Reading a Modelled Antibody Interface on a DUF1918 Protein

The target is a DUF1918 domain-containing protein from Actinomycetota, and the sequence shown may be only one domain of it. "DUF" marks a domain family whose function is unknown.

Target sequence: MLNNGIGAQPYAPEPMPKGTRVRVRNTLGSWAGGFEIVGVDHTGYRLRRVSDGVVLPMPIVATEVRKS

The modelled site runs over strand residues R21 to N26, G29 to A32, F35, R49 and G53, and over loop residues such as T27, L28, G33, G34, S51, D52, L56, I60, E64 and S68. It is a mixed surface: arginines give positive charge, D52 and E64 give negative charge, and V24, A32, F35, L56 and I60 offer greasy contact.

The binder is an antibody Fv, a heavy-chain and a light-chain variable domain, each numbered sequentially from its first residue.

Starting design, heavy chain then light chain: VH: QVQLVQSGAEVKKPGSSVKVSCKASGGTFSNLYISWVRQAPGQGLEWMGGISPISGTTNYAQKFQGRVTITADESTSTAYMELSSLRSEDTAVYYCARDEPINDGRIYYYTGGLDIWGQGTTVTVSS VL: QSALTQPASVSASPGQSITISCTGTSSDIGLLDYVSWYQQHPGKAPKLLIFDVKRRASGVSHRFSGSKSGNTASLTISGLQAEDEADYYCSSADDDNRIVFGTGTKVTVL

Structures and outcomes alike come from computation; nothing here has been tested at the bench. The starting design has no modelled placement on the target that can be trusted, so its contacts cannot be read. Each design below alters the baseline, meaning the best design so far, and is compared with it.

Design 1. Up, down, or flat: binding after light-chain L31D, R55N and N97W?
Prediction: Flat. The baseline stays. These positions lie in CDR-L1, CDR-L2 and CDR-L3. In the new model D31 only grazes target R23 and R66, N55 only grazes L28, and W97 finds no lasting partner. Contacts this thin may be why three replacements together change so little.

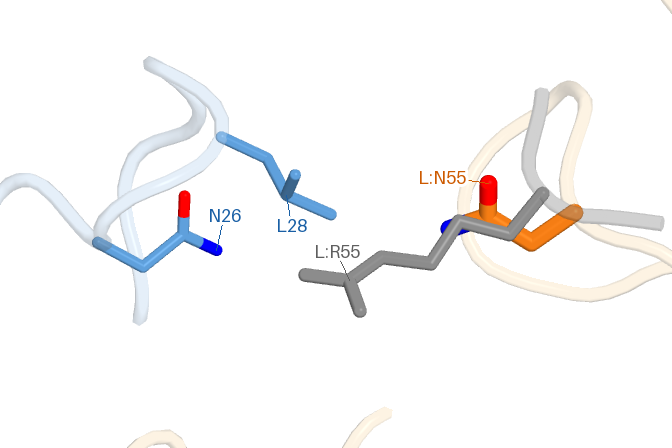
Light-chain R55N near target N26 and L28, with the old side chain in gray, the new one in orange and the target's residues in blue. Only one of the repeated predictions is pictured each time, with dashes for its possible hydrogen bonds; the text follows the consensus of the predictions, so the two can differ.

Design 2. In which direction do light-chain Y34F and D95T push binding?
Prediction: Downward. The baseline stays. Y34F, in CDR-L1, removes only a hydroxyl; D95T, in CDR-L3, removes a negative charge. Neither the old nor the new model is placed reliably, so no contact can be blamed. Losing an acid near an arginine-rich surface is one possible cause, but the two replacements are not separated.

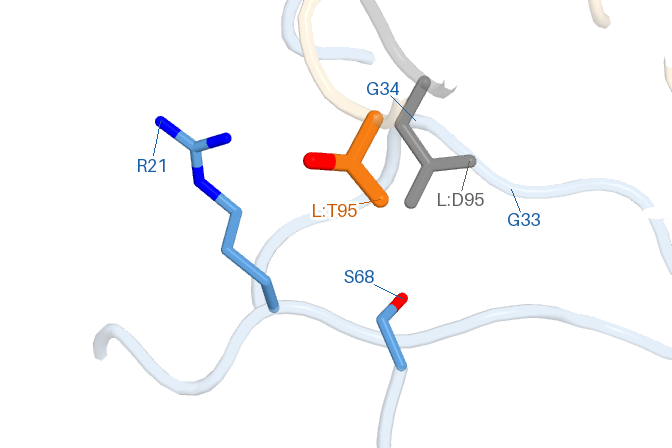
Light-chain D95T, shown with target R21, G33, G34 and S68.

Design 3. Heavy-chain I107D and Y109N: keep or toss, binding-wise?
Prediction: Toss; binding worsens. The baseline stays. Both residues sit in CDR-H3, the long heavy-chain loop. One replacement turns a greasy side chain into a charged one, and the other trades an aromatic ring for a small polar group. The models are too uncertain to show contacts, but the loop probably loses hydrophobic surface.

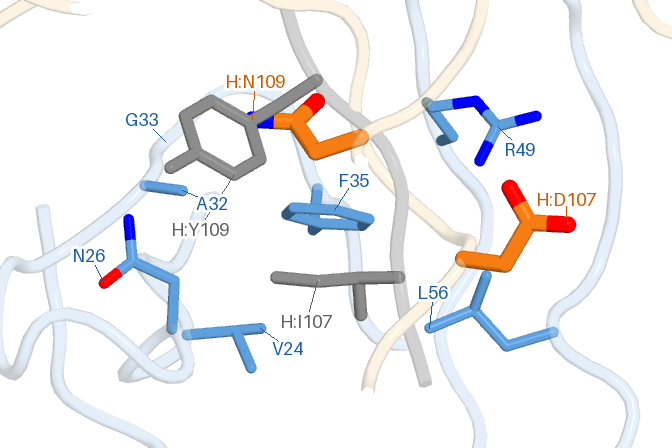
Heavy-chain Y109N and I107D, with target V24, N26, A32, G33, F35, R49 and L56.

Design 4. Up, down, or flat: binding after light-chain D33M?
Prediction: Flat. The baseline stays. In CDR-L1, an acid gives way to a longer, uncharged, greasy side chain. That is a large chemical change for no clear effect, and with neither placement dependable, the contacts cannot explain it.

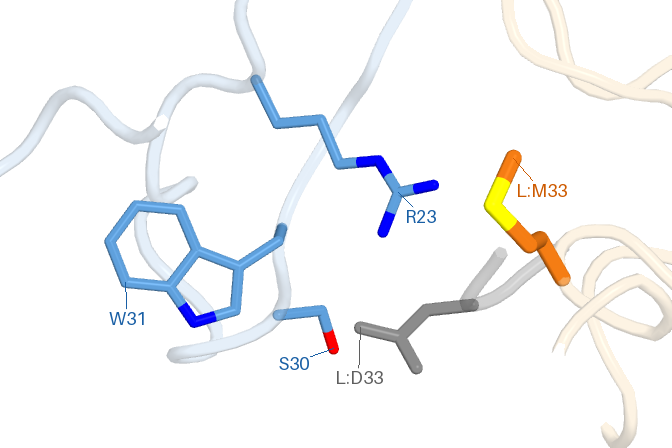
Light-chain D33M beside target R23, S30 and W31.

Design 5. In which direction do light-chain L31R and R55Q push binding?
Prediction: Nowhere; it stays put. The baseline is unchanged. L31R adds a positive charge in CDR-L1 while R55Q removes one in CDR-L2, so the total charge is the same. Whether the two effects cancel or both are negligible cannot be told, since neither model gives readable contacts.

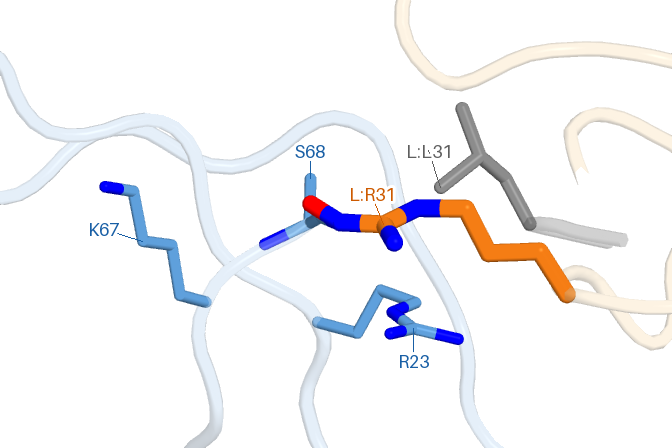
Light-chain L31R with target R23, K67 and S68.

Design 6. Heavy-chain D104E and Y109L: keep or toss, binding-wise?
Prediction: Toss; binding worsens. The baseline stays. Both positions are in CDR-H3. D104E keeps the negative charge but lengthens the side chain; Y109L stays greasy but gives up the ring and its hydroxyl. Contacts remain unreadable before and after. The lost tyrosine may matter, though the longer acid could contribute too.

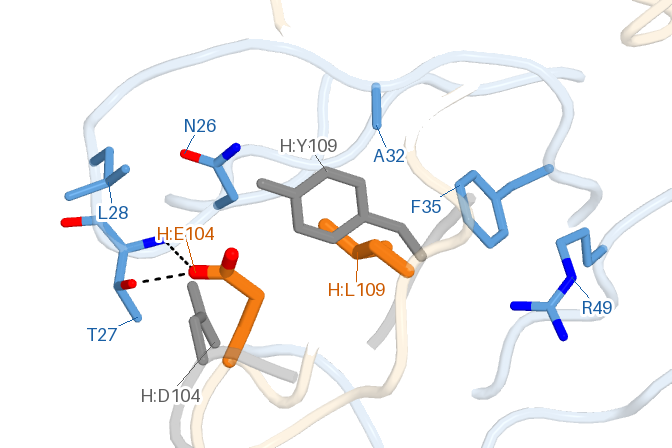
Heavy-chain Y109L and D104E near target N26, T27, L28, A32, F35 and R49, with the old binder laid onto the new pose.

Design 7. Up, down, or flat: binding after heavy-chain T58A and light-chain L31D?
Prediction: Flat. The baseline stays. T58A trims a hydroxyl from CDR-H2, and L31D puts an acid into CDR-L1 again. No reliable contact is modelled for either residue, old or new, so the structure offers no reason beyond the possibility that neither side chain carries much of the binding.

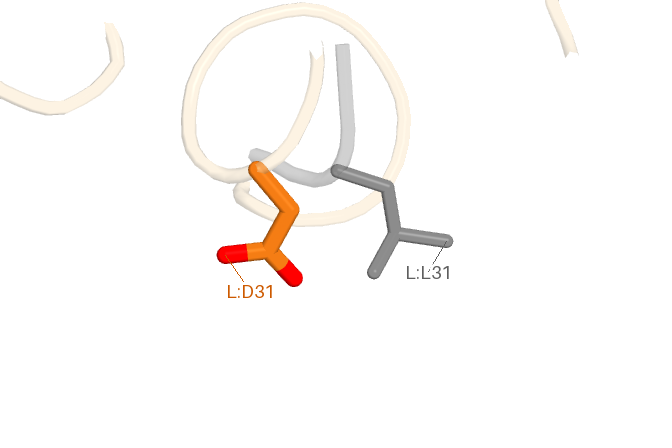
Light-chain L31D with the old binder laid onto the new pose; no target residue is close enough to be drawn.

Design 8. In which direction do heavy-chain G112N and light-chain L31D and N97D push binding?
Prediction: Nowhere; no clear shift. The baseline stays. G112N gives a CDR-H3 glycine a polar side chain, while L31D and N97D add two acids to the light-chain loops. The models still do not settle on a dependable placement, so the result shows tolerance of the set without saying why.

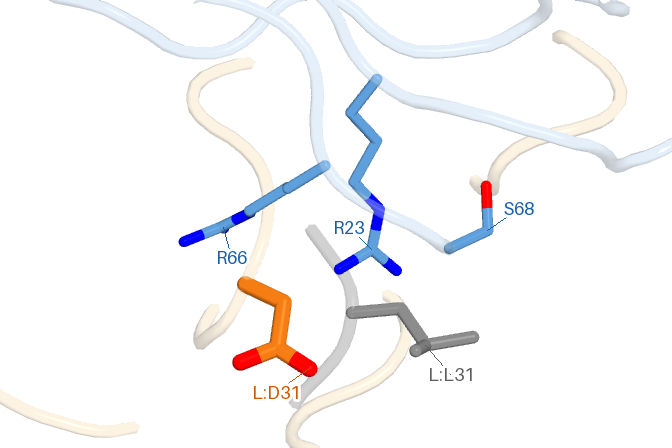
Light-chain L31D, drawn with target R23, R66 and S68.

Design 9. Heavy-chain Y108F and light-chain R55K: keep or toss, binding-wise?
Prediction: Either. Binding is unaffected. The baseline stays. Both swaps are conservative: Y108F, in CDR-H3, keeps the ring and drops the hydroxyl, and R55K, in CDR-L2, keeps the positive charge. That similarity may explain the even result, though no contacts can be read to confirm it.

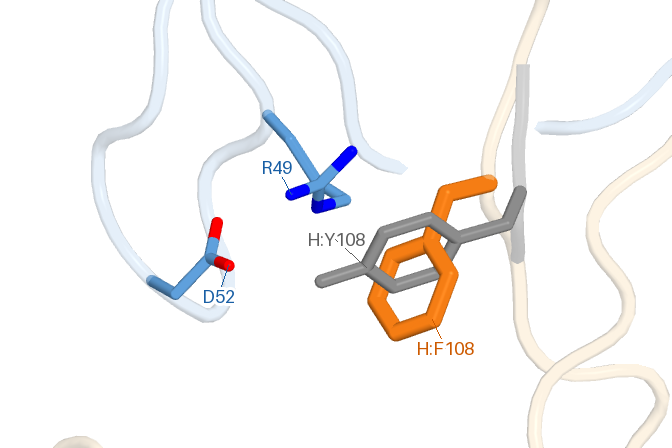
Heavy-chain Y108F near target R49 and D52.

Design 10. Up, down, or flat: binding after light-chain Y34A?
Prediction: Up. This design becomes the new baseline. A large aromatic side chain in CDR-L1 shrinks to a methyl group. A34 itself makes no lasting contact with the target, so the gain is not a new bond at this position. Relief of crowding is a plausible reason. The replacement is alone, so the predicted gain belongs to it.

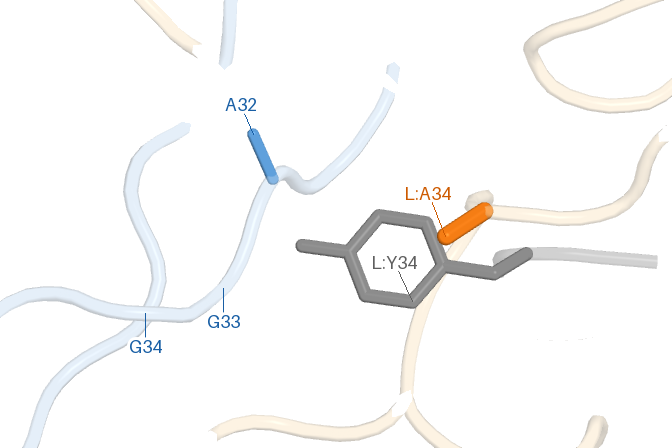
Light-chain Y34A with target A32, G33 and G34.

Design 11. In which direction do light-chain A34Y and D95Q push binding?
Prediction: Downward, and by a lot. The baseline keeps A34 and D95. There, D95 forms a salt bridge with target R21, its backbone also hydrogen-bonds R21, and its side chain hydrogen-bonds S68 and the backbone of G34. With Q95 and Y34, no trustworthy placement remains. Glutamine has no charge for a salt bridge, a likely cost, but the returning tyrosine may share the blame.

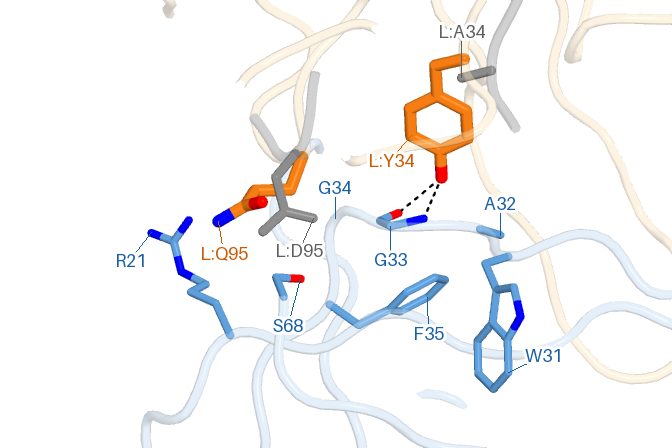
Light-chain D95Q and A34Y near target R21, W31, A32, G33, G34, F35 and S68.

Design 12. Heavy-chain Y108W and light-chain D95P: keep or toss, binding-wise?
Prediction: Toss; binding worsens greatly. The baseline stays. Before the change, Y108 sits against target R49 and hydrogen-bonds it through its backbone, while D95 holds its network with R21, G34 and S68. Afterward neither position has a dependable contact. Proline cannot supply the acid's charge, which probably hurts; the share due to tryptophan is unknown.

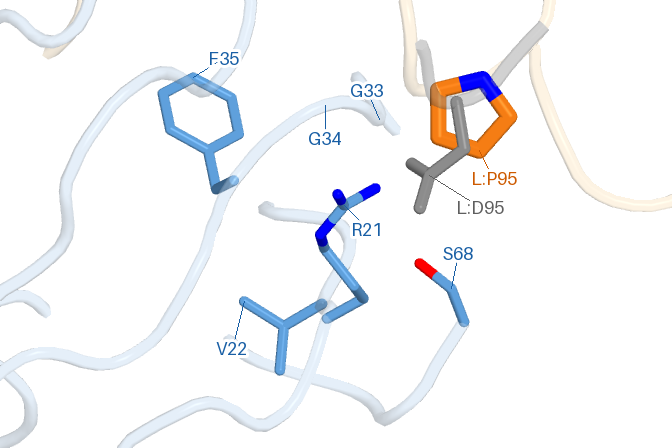
Light-chain D95P with target R21, V22, G33, G34, F35 and S68.

Design 13. Up, down, or flat: binding after light-chain N97D?
Prediction: Flat. The baseline stays. N97 makes only a glancing contact with target S51, whereas D97 lies against S51 and hydrogen-bonds it. Meanwhile heavy-chain D104 loses its contact with N26 and a backbone hydrogen bond to T27, and heavy-chain R106 loses contact with E64. The local gain may simply be offset by these losses.

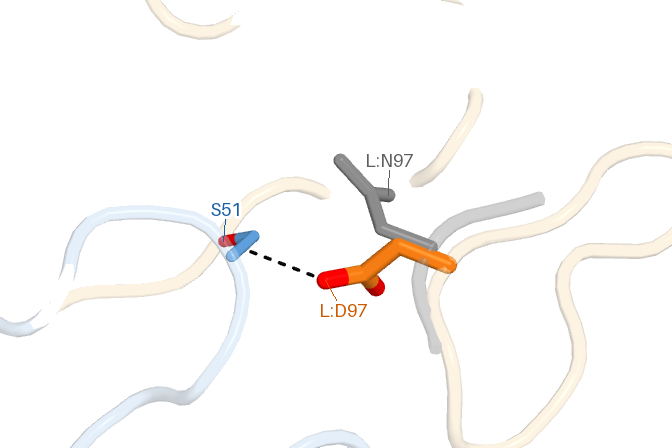
Light-chain N97D beside target S51.

Design 14. In which direction do heavy-chain I107F and Y108Q push binding?
Prediction: Upward, and strongly. This design becomes the new baseline. In CDR-H3, I107 touches target V24, N26, L56 and I60; F107 gives up I60 but adds R25, A32 and F35. Q108 keeps the backbone hydrogen bond to R49 and loses the tyrosine's packing there. The broader greasy contact of phenylalanine probably helps, but the two replacements are not tested apart.

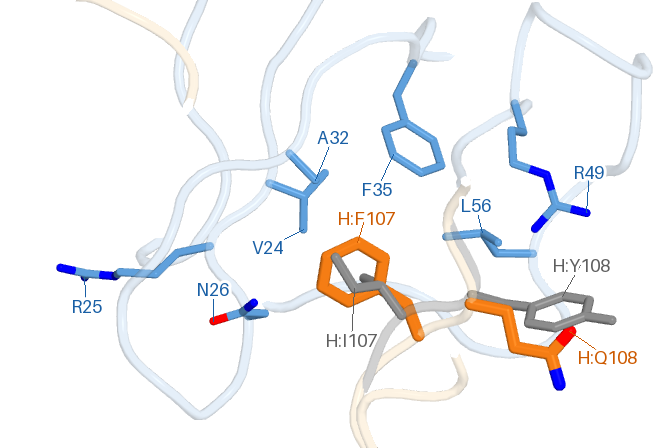
Heavy-chain I107F and Y108Q with target V24, R25, N26, A32, F35, R49 and L56.

Design 15. Heavy-chain D104V and light-chain L32F: keep or toss, binding-wise?
Prediction: Toss; binding worsens sharply. The baseline stays. D104 hydrogen-bonds target T27 through both backbone and side chain; V104 keeps only packing, against N26, T27 and L28. L32 and F32 touch the same residues, R23 and G33. Heavy-chain R106 also loses hydrogen bonds to the backbones of R25 and N26. Valine's lack of a polar group is the likelier problem, though L32F is not cleared.

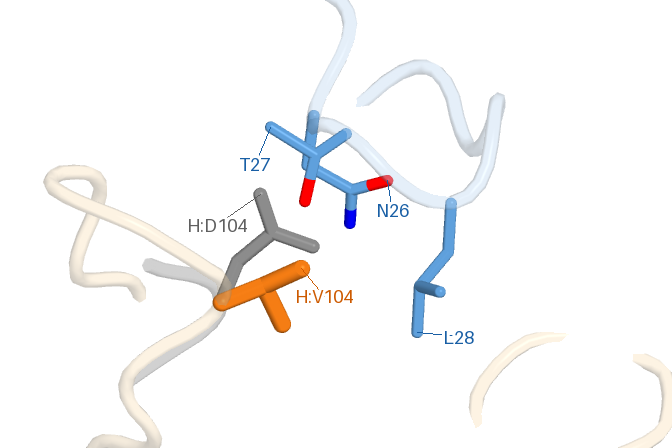
Heavy-chain D104V near target N26, T27 and L28.

Design 16. Up, down, or flat: binding after heavy-chain Y109Q and light-chain R55F?
Prediction: Down, by a wide margin. The baseline stays. Y109 hydrogen-bonds target N26 and rests against A32 and F35. Q109 keeps the bond and the A32 contact but loses F35. At light-chain position 55, both side chains meet L28. Several heavy-chain contacts with S51 and D52 also disappear. Losing the aromatic ring beside F35 may be costly, but the pair is not separated.

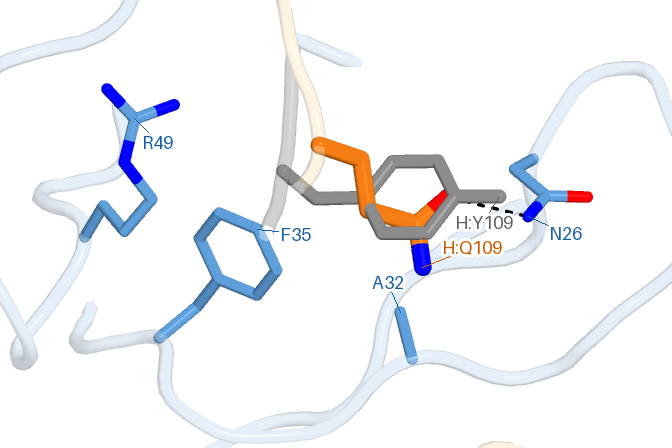
Heavy-chain Y109Q with target N26, A32, F35 and R49.

Design 17. In which direction do heavy-chain T57V and P101L and light-chain D28N push binding?
Prediction: Upward. This design becomes the new baseline. In CDR-H2, T57 touches target S51, and V57 reaches D52 as well. In CDR-H3, P101 and L101 alike only graze R49; in CDR-L1, neither D28 nor N28 has a lasting contact. Heavy-chain Y110 loses packing against S51 and D52. Valine's extra contact may help, but the credit cannot be divided.

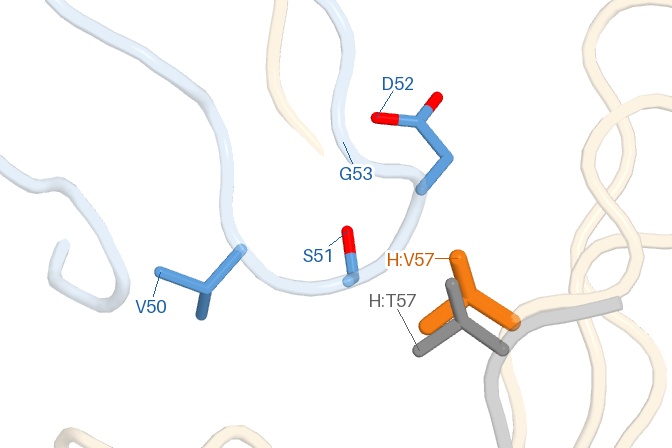
Heavy-chain T57V near target V50, S51, D52 and G53.

The last baseline is the best design overall. It carries heavy-chain T57V, P101L, I107F and Y108Q and light-chain D28N and Y34A, and is predicted to bind far better than the starting design, now with a confident modelled interface.

Final design, heavy chain then light chain: VH: QVQLVQSGAEVKKPGSSVKVSCKASGGTFSNLYISWVRQAPGQGLEWMGGISPISGVTNYAQKFQGRVTITADESTSTAYMELSSLRSEDTAVYYCARDELINDGRFQYYTGGLDIWGQGTTVTVSS VL: QSALTQPASVSASPGQSITISCTGTSSNIGLLDAVSWYQQHPGKAPKLLIFDVKRRASGVSHRFSGSKSGNTASLTISGLQAEDEADYYCSSADDDNRIVFGTGTKVTVL

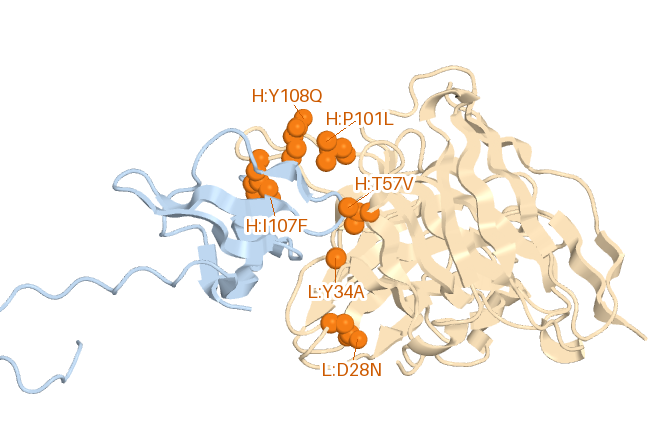
The whole final complex, with the target in pale blue, the binder in pale orange and the side chains that differ from the start as orange spheres.

What does this target want from a binder? The predictions favor a CDR-H3 that combines greasy and polar contact. Position 107 wants a large hydrophobic side chain, with phenylalanine lying against V24, A32, F35 and L56; aspartate there appears only in a design that falls. Position 109 favors tyrosine: asparagine, leucine and glutamine all come with losses, though never alone. Position 104 favors aspartate, bonded to T27; glutamate and valine both appear in weaker designs, again with companions. R106, never varied, pairs with E64 and hydrogen-bonds the backbones of R25 and N26, so it is sensible to keep it.

On the light chain, the predictions favor an acid at position 95, facing R21. Threonine, glutamine and proline there all accompany losses, although another replacement is present each time. Position 34 favors a small side chain, and alanine's benefit is the clearest single effect.

Other positions look more forgiving. Light-chain 31 accepts aspartate or arginine, 33 accepts methionine, and 97 accepts aspartate, all without clear change. Light-chain 55 accepts several polar side chains, while phenylalanine there is unresolved. Heavy-chain 108 does well as glutamine beside F107, and valine at 57 is promising but unproven alone. Above all, avoid giving up the acid at light-chain 95 or the ring at heavy-chain 109 in exchange for a gain elsewhere.